Target: FixG C-terminal immunoglobulin-like domain-containing protein, from unclassified Candidatus Micrarchaeota.

Target sequence: MKIKYSHFPLSLRAFTRSELELTIEVENDDGQAYWIEADITLQNGLSLVPDSSLQKGRTRLGIVKEGEIKSKKLKIFSKTDPGEYKITLAVYAFDRDAVIANRQDKEITLRSERL

Starting binder, a nanobody and our first "current lead": QVQLVESGGGLVQAGGSLRLSCAASGSISSNYTMGWYRQAPGKQRELVAAIDGADDTYYADSVKGRFTISRDNAKNTVYLQMNSLKPGDTAVYYCNLMLFKRGSADAYWGQGTQVTVSS

Structure prediction before any mutation:
């Protein structure tokens, strides 16, 4: 299982409410289909909702067949001072019997800068 | 504790139709996938169709356009409408439920229902 991620914009604008789009891409290079779920944890200053109140959530990429690539886009909302802010992803591949066949953790560091 | 009960299998002539039902007993969360697998004698169990709580659906290429999966939330029941049946659709059909939570999942299987398509 290969995981790629990207985000836009590349850095956060400090002191301003803004949005970031995170893309999670999973390629299933294994020999069977999996259910792919991702757990998301955000540092304070980032949120999954506009009112800054939600730092933990889940997203589903769904069933990913052998050789298939699927992606998921998420909006992340920010209100930050200058500094570094972290997004933690735990990506799970479950088989049809709910056994974890693969888990990969990713940490994304975002910089918040004054314009 | 979830149990799955399949029904609606049987013998049918090629070109005919069947509707399978899978009822889930017990309490299920909103983050789930239900689906159907099938296994013919001497073959591996294969995914046929699946539906999640957001009505996203998945179909095997061999059944696209012929089979339709649907659900009834009020009854915790999933249906597989099988049209234009072919002898190659002959198998035991198993209902599957996956319940997802943070960092884990639970899987449940029905006992299976036989579908036989005669030529």
């Amino acid at each position: 299982m290969k995981i790629k991620y990207s985000h836009f914009p590349l850095s956060l604008r400090a002191f301003t409410r803004s949005e970031l789009e995170l893309t999670i891409e999973v390629e299933n290079d294994d020999g069977q289909a999996y259910w792919i779920e991702a757990d998301i944890t955000l540092q304070n200053g980032l949120s999954l909702v506009p009112d800054s109140s939600l730092q933990k959530g889940r997203t589903r990429l769904g069933i990913v067949k052998e050789g298939e690539i699927k992606s998921k886009k998420l909006k992340i909302f920010s209100k930050t001072d200058p500094g570094e802010y972290k997004i933690t992803l735990a990506v799970y591949a479950f088989d049809r019997d709910a056994v974890i066949a693969n888990r990969q953790d990713k940490e994304i560091t975002l910089r918040s800068e004054r314009l | 504790q979830v149990q799955l009960v399949e029904s609606g299998g049987g013998l049918v002539q090629a070109g005919g139709s069947l509707r399978l039902s899978c009822a889930a007993s017990g309490s299920i969360s909103s983050n789930y996938t239900m689906g159907w697998y099938r296994q013919a004698p001497g073959k591996q169990r294969e995914l046929v169709a699946a539906i999640d709580g957001a009505d996203d659906t998945y179909y095997a290429d061999s059944v696209k356009g012929r089979f339709t999966i649907s659900r009834d939330n009020a009854k915790n029941t999933v249906y597989l409408q099988m049209n234009s049946l072919k002898p190659g659709d002959t198998a035991v059909y198993y209902c599957n439920l996956m319940l997802f939570k943070r960092g884990s999942a639970d899987a449940y299987w029905g006992q299976g229902t036989q579908v036989t398509v005669s030529s």

Everything you hear today, structures and outcomes alike, is computed; nobody has measured an affinity here. Residues are numbered straight along each chain as shown.

## N31Q with G103Y

The predicted affinity of the N31Q and G103Y variant, set against the current lead, comes out far behind. Asn31 sits in the binder's CDR1, where its side chain hydrogen-bonds to the target's Arg60. Gly103 sits in CDR3 and reaches the target's Asp39 through a backbone hydrogen bond. With Gln31 and Tyr103 in place, the model no longer settles on a trustworthy placement, so there are no new contacts to read. Tyrosine is far bulkier than glycine, which may be part of the trouble, but the two substitutions are not separated. The current lead stays.

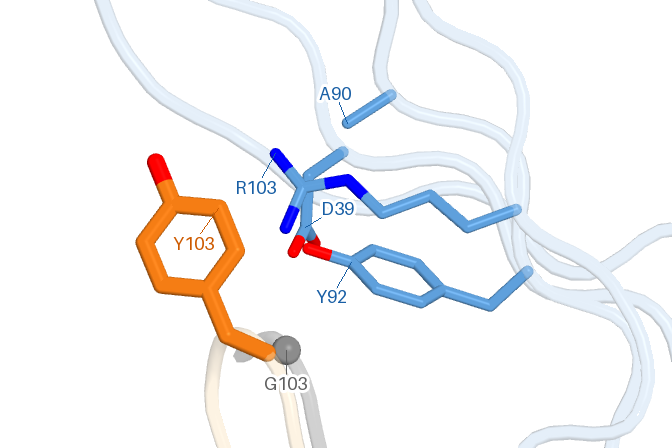
Binder substitution G103Y, with the old side chain in gray, the new one in orange, and target residues including Asp39 and Tyr92 in blue. These views use one predicted model apiece and draw its polar contacts as dashes; a bond that most other predictions lack is treated as absent in the text.

## Y58I with G103S

In silico, Y58I together with G103S should lower affinity for the target. Tyr58, in CDR2, rests against the target's Ile63; Ile58 keeps that contact and adds Lys65. In CDR3, Ser103 gives up the glycine's backbone hydrogen bond to Asp39 and instead touches and hydrogen-bonds to the target's Tyr92. So there are new contacts, yet the prediction drops. One possible reading is that they don't make up for the lost Asp39 bond, though the loss of an aromatic ring at 58 could matter as well. The current lead is unchanged.

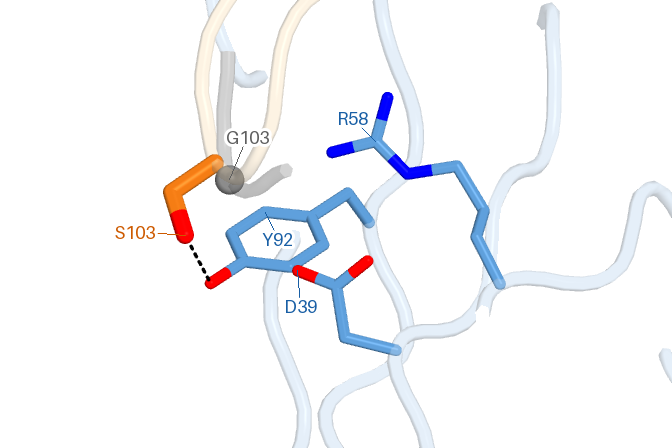
Binder substitution G103S, drawn with target residues Asp39, Arg58 and Tyr92.

## N31A with T33Y

The N31A and T33Y variant shows better predicted binding. At position 31 the hydrogen bond to Arg60 goes, and Ala31 makes only marginal contact with the target's Arg58 and Arg60. Two residues along CDR1, Thr33 touches only Trp35, whereas Tyr33 spreads over Trp35, Arg60, Gly62 and Ile63. Ala105, in CDR3, also picks up a contact with the target's Ala98. The likely reason for the gain is the larger aromatic surface at 33, but the pair was changed together, so that stays an inference. This variant becomes the current lead.

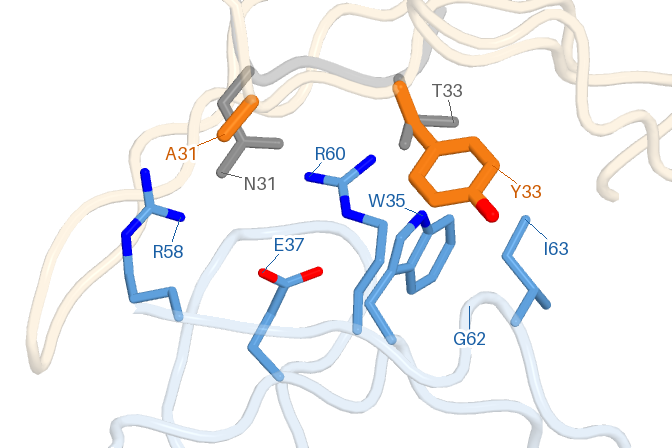
Binder substitutions T33Y and N31A, drawn with target residues including Trp35, Arg60, Gly62 and Ile63.

## G103P

On this prediction, G103P would make binding much weaker. Now position 103 changes alone. The glycine's backbone hydrogen bond to Asp39 is still there in the current lead; with Pro103, no reliable placement of the binder comes back. Glycine is the most flexible residue and proline the most rigid, so the loop may be unable to keep its shape. The current lead holds.

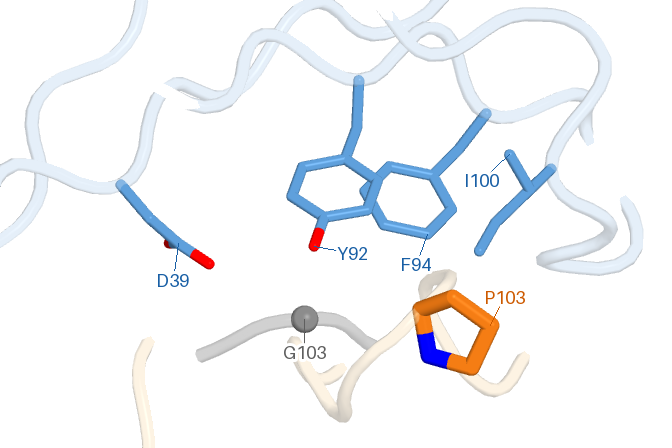
Binder substitution G103P, laid onto the earlier design's pose, near target residues Asp39, Tyr92, Phe94 and Ile100.

## K101R with A107P

The predicted affinity of the K101R and A107P variant, set against the current lead, comes out far behind. Both positions are in CDR3. Lys101 makes only slight contact with the target's Arg58, and Ala107 sits against Asp97. After the change, the model again gives no dependable arrangement. K101R keeps the positive charge, so the rigid proline is the more natural suspect, but nothing here isolates it. We keep the current lead.

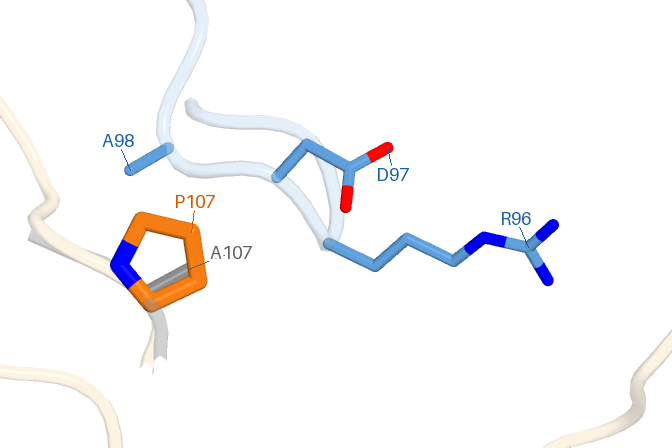
Binder substitution A107P, laid onto the earlier design's pose, near target residues Arg96, Asp97 and Ala98.

## A50T

In silico, A50T should lower affinity for the target by a wide margin. Ala50 is a CDR2 residue with just a light contact to the target's Ile63. Thr50 is larger and more polar, and the complex is no longer placed with any confidence. A small side chain may simply be what this spot tolerates, though without a usable pose we can't see what goes astray. The current lead stays put.

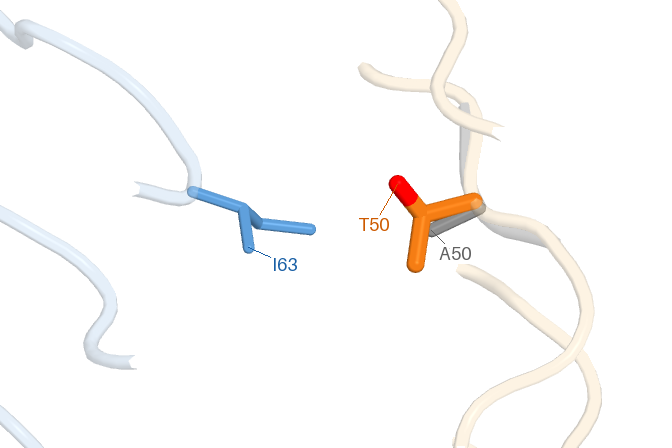
Binder substitution A50T, laid onto the earlier design's pose, beside target residue Ile63.

## Y58F with R102W

The Y58F and R102W variant shows better predicted binding. In CDR2, Phe58 keeps the contacts Tyr58 has in the current lead, with the target's Ile63 and Lys65. The bigger change is in CDR3. Arg102 touches Asp39 and Lys56, and its side chain hydrogen-bonds to Thr41 and to the backbone of Ile40 and Gly57. Trp102 gives up all those hydrogen bonds and lies against Asp39, Lys56, Gly57 and Arg58. The broad aromatic surface may more than repay the lost bonds, but the two substitutions share the credit. This is the new current lead.

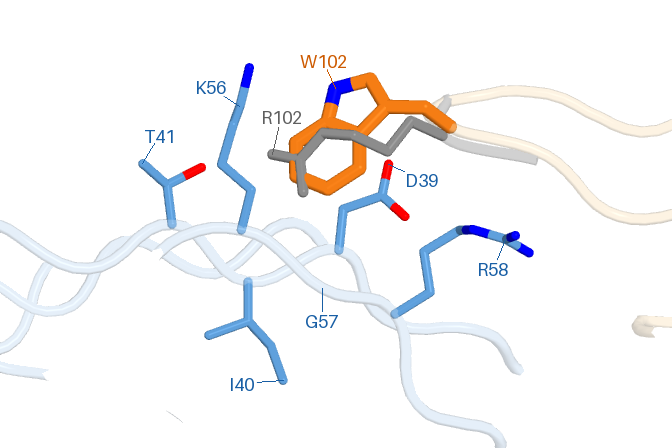
Binder substitution R102W, drawn with target residues including Asp39, Lys56, Gly57 and Arg58.

## A31D

On this prediction, A31D would make binding stronger. We're back in CDR1, with one substitution, so the effect belongs to it. Ala31 did little beside Arg58 and Arg60; Asp31 forms salt bridges with both. There are costs: it lies near the target's Glu37, also negative, and Phe100 loses its backbone hydrogen bond to Arg58. The probable reason for the net gain is charge, one acid meeting two arginines. A31D is carried forward as the current lead.

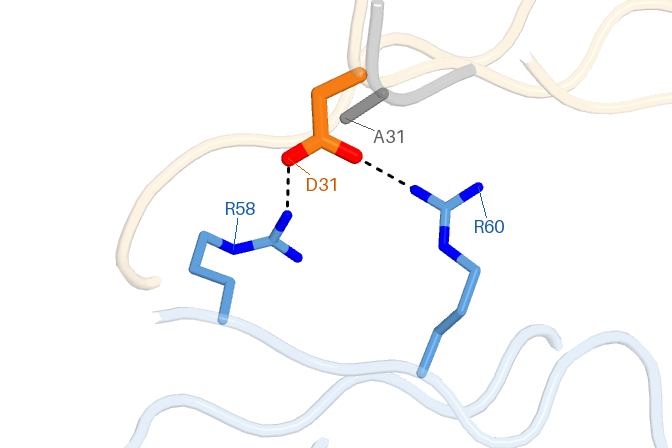
Binder substitution A31D, drawn with target residues Arg58 and Arg60.

## D31Y with S104V

The predicted affinity of the D31Y and S104V variant, set against the current lead, comes out far behind. Tyr31 lies against Arg58, but both salt bridges are gone. In CDR3, Ser104 only grazes the target's Phe94, and Val104 does little more, adding a faint contact with Arg58. Met98, elsewhere in CDR3, loses its contact with Trp35. Losing the negative charge at 31 is a plausible cause, with the caveat that S104V came along with it. The current lead remains.

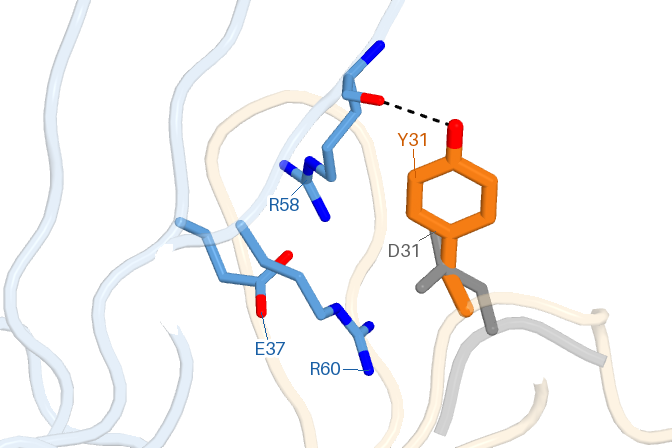
Binder substitution D31Y, drawn with target residues Glu37, Arg58 and Arg60.

## F100L

In silico, F100L should lower affinity for the target sharply. Phe100, in CDR3, touches the target's Trp35, Glu37 and Phe94. Leu100 keeps only Glu37. The effects reach CDR1 too: Tyr33 gains a side-chain hydrogen bond to the backbone of Gly62 but drops Ile63, Tyr32 loses its backbone hydrogen bond to Arg60, and Asp31 moves out of Glu37's neighborhood. Leucine is greasy but smaller and not aromatic, and that probably costs it the two aromatic partners. The current lead stands.

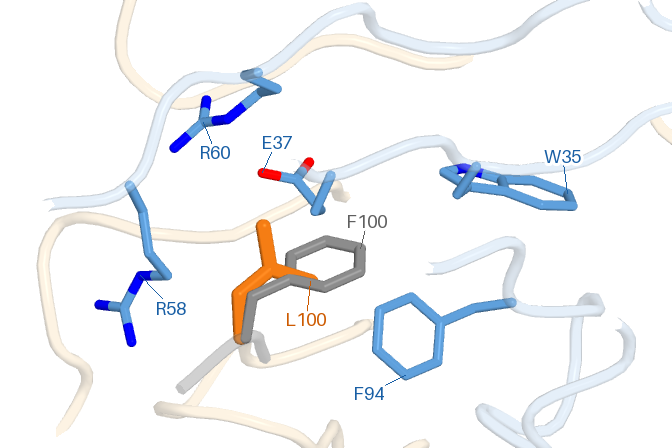
Binder substitution F100L, drawn with target residues including Trp35, Glu37 and Phe94.

## D31I with M98L

The D31I and M98L variant shows much poorer predicted binding. Ile31 has only faint contact with Glu37, Arg58 and Arg60, and the salt bridges vanish. In CDR3, Leu98 keeps Trp35 and Ala98 of the target but lets go of Arg96. Trp102 loses Arg58, while the side chain of Asn96 gains a hydrogen bond to the backbone of Arg96. An uncharged side chain can't answer two arginines as aspartate does, which likely hurts; how much M98L adds is unknown. No change to the current lead.

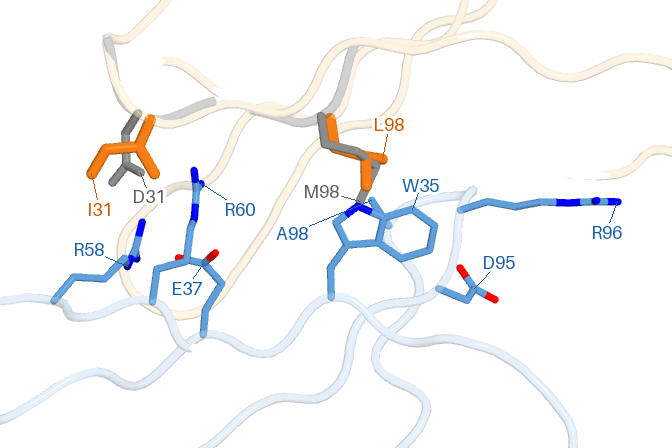
Binder substitutions M98L and D31I, drawn with target residues including Trp35, Arg58, Arg60 and Arg96.

## Y33F

On this prediction, Y33F would make binding weaker. This substitution removes a single hydroxyl group in CDR1. Phe33 still meets Trp35, Arg60, Gly62 and Ile63, exactly the set Tyr33 meets. The one listed difference is next door, where Tyr32 loses its backbone hydrogen bond to Arg60. That may contribute, but the contacts at 33 itself don't explain the drop. Tyr33 stays in the current lead.

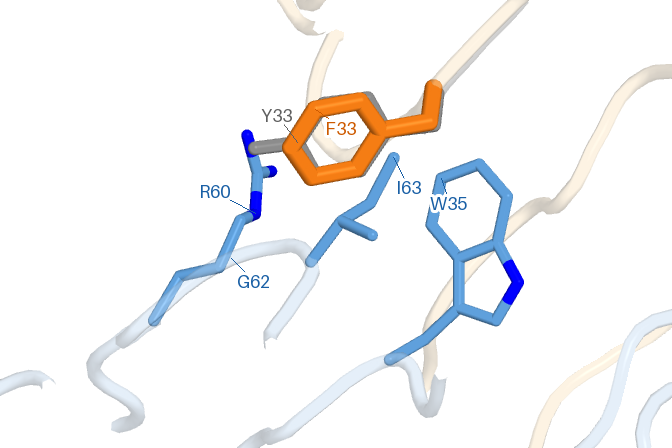
Binder substitution Y33F, drawn with target residues Trp35, Arg60, Gly62 and Ile63.

## Y33T with A107F

The predicted affinity of the Y33T and A107F variant, set against the current lead, comes out far behind. Y33T restores the starting residue in CDR1, and A107F puts a large ring where a small alanine touches the target's Asp97. The model can't place this binder reliably, so neither side chain's new surroundings can be described. Threonine offers much less surface than tyrosine, and phenylalanine may be too big for its site; either could be responsible. The current lead is kept.

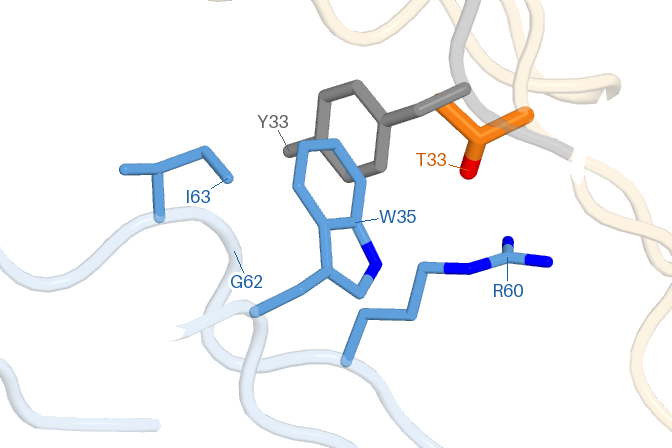
Binder substitution Y33T, drawn with target residues Trp35, Arg60, Gly62 and Ile63.

## W102N

In silico, W102N should lower affinity for the target by a large amount. Trp102 covers Asp39, Lys56, Gly57 and Arg58. Asn102 touches only Asp39 and hydrogen-bonds to Arg58, and Met98 loses its contact with the target's Arg96. The probable reason is size: one hydrogen bond from a small polar side chain seems a poor trade for that much aromatic contact. The current lead keeps its tryptophan.

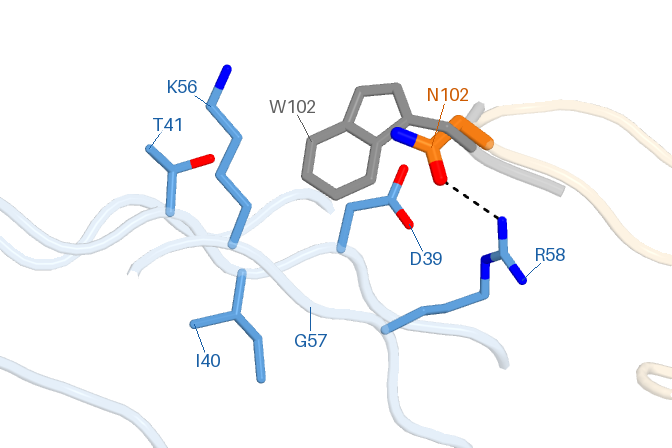
Binder substitution W102N, drawn with target residues including Asp39, Lys56, Gly57 and Arg58.

## D31F with Y33R

The D31F and Y33R variant shows much poorer predicted binding. Both substitutions are in CDR1. Phe31 lies against Arg58 without any salt bridge, and Arg33 keeps just Trp35 of Tyr33's four partners. Some contacts appear elsewhere: Asp52 now touches Arg60, Asn96 hydrogen-bonds through its side chain to the backbone of Arg96, and Phe100 regains its backbone bond to Arg58. Met98 loses Trp35. Removing a negative charge and adding a positive one near the target's arginines is a likely problem, though the pair can't be split. The current lead is untouched.

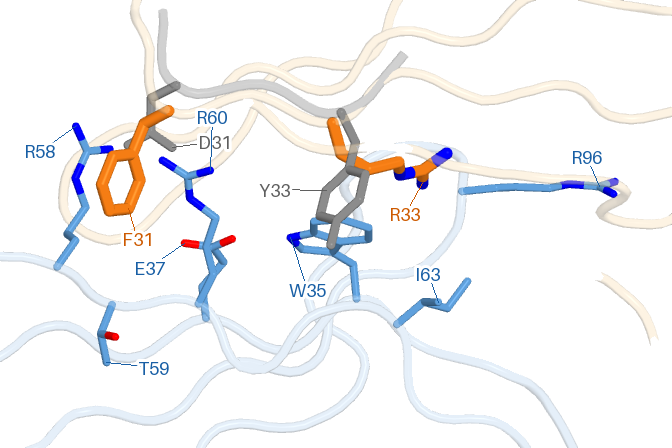
Binder substitutions Y33R and D31F, drawn with target residues including Trp35, Arg58, Arg60 and Ile63.

## F100Q

On this prediction, F100Q would make binding much weaker. Gln100 touches Glu37 and hydrogen-bonds to it, but the contacts with Trp35 and Phe94 are gone. Tyr33 loses Ile63 as well, and Asp31 is no longer near Glu37. As with leucine here, the aromatic ring is missing, and a polar side chain is probably a poor match for Trp35 and Phe94. The current lead stays.

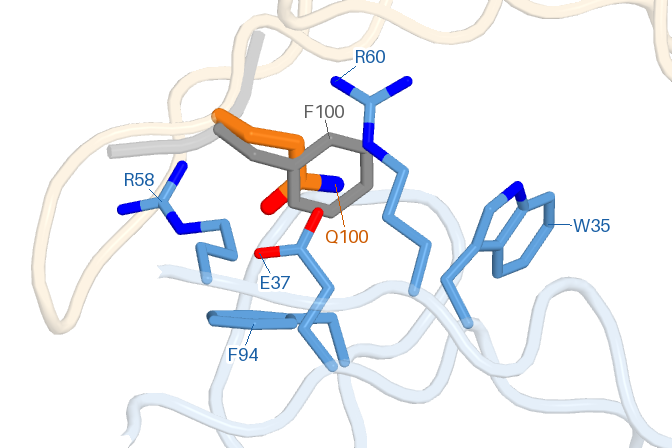
Binder substitution F100Q, drawn with target residues including Trp35, Glu37 and Phe94.

## W102Q

The predicted affinity of the W102Q variant, set against the current lead, comes out behind. Gln102 holds on to Asp39 alone, losing Lys56, Gly57 and Arg58, while Phe100 gains a contact with Arg60. The smaller surface again looks like the cause. The drop is less severe than with asparagine, even though asparagine had a hydrogen bond to Arg58; the contacts don't account for that difference. Trp102 remains in the current lead.

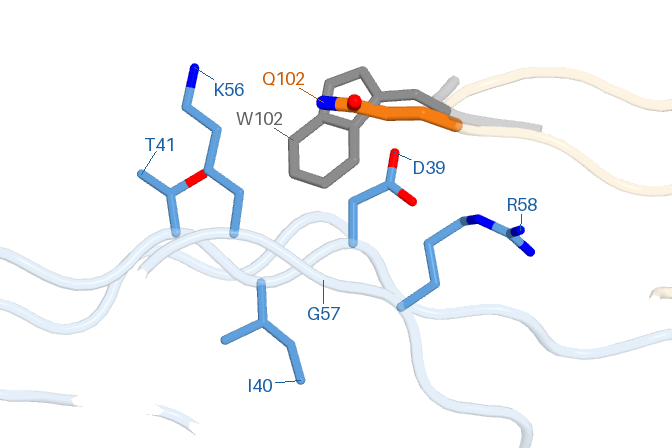
Binder substitution W102Q, drawn with target residues including Asp39, Lys56, Gly57 and Arg58.

## F58M

In silico, F58M should lower affinity for the target considerably. Met58, in CDR2, still touches Ile63 and Lys65, just as Phe58 does. Phe100 regains its backbone hydrogen bond to Arg58, and the framework residue Tyr37 loses Trp35. Methionine is greasy but has no ring, which may matter, yet the contacts don't explain so large a fall. Phe58 stays.

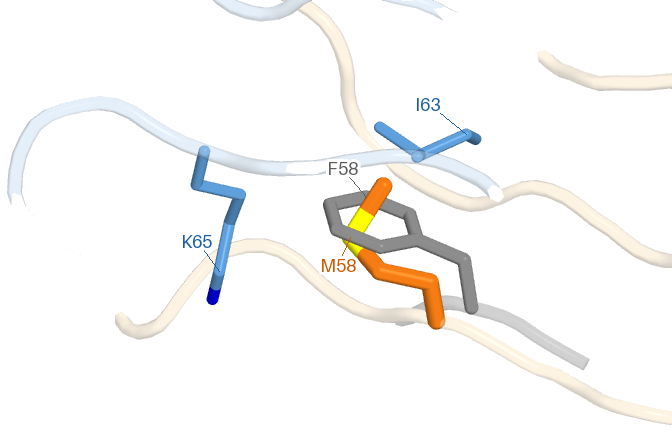
Binder substitution F58M, drawn with target residues Ile63 and Lys65.

## Where the lead ends up

The best design is therefore the A31D variant, predicted to bind far better than the starting nanobody. It differs from the start by Asp31, Tyr33, Phe58 and Trp102.

Final binder: QVQLVESGGGLVQAGGSLRLSCAASGSISSDYYMGWYRQAPGKQRELVAAIDGADDTFYADSVKGRFTISRDNAKNTVYLQMNSLKPGDTAVYYCNLMLFKWGSADAYWGQGTQVTVSS

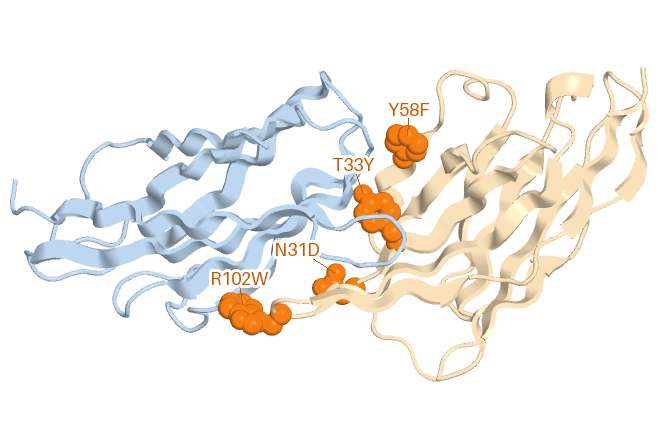
The whole final complex, target in pale blue and binder in pale orange, with the side chains that differ from the start as orange spheres.

## What this target wants from a binder

The predictions favor a negative charge at position 31, facing the target's Arg58 and Arg60. Aspartate beats alanine there in a clean comparison; tyrosine, isoleucine and phenylalanine all fall behind, though each arrived with a second substitution.

They also favor aromatic side chains at four places. Position 33 wants tyrosine against Trp35, Arg60, Gly62 and Ile63, and even phenylalanine is predicted to be weaker. Position 100 wants phenylalanine between Trp35, Glu37 and Phe94; leucine and glutamine both fail alone. Position 102 wants tryptophan over Asp39, Lys56, Gly57 and Arg58, since asparagine and glutamine each lose ground, although its advantage over arginine was seen only alongside Y58F. Position 58 wants a ring near Ile63 and Lys65: methionine does badly, while phenylalanine's edge over tyrosine is unproven.

Small residues look best left alone. Proline at 103 is strongly disfavored, and tyrosine and serine there belong to losing pairs. Threonine at 50 is disfavored too. Alanine at 107 is probably worth keeping, but proline and phenylalanine were tried there only in company.

What to avoid, then, is trading broad aromatic contact for a small polar side chain, giving up the acid that faces the two arginines, or crowding the tight spots. A new hydrogen bond, on these predictions, is no guarantee of a better binder.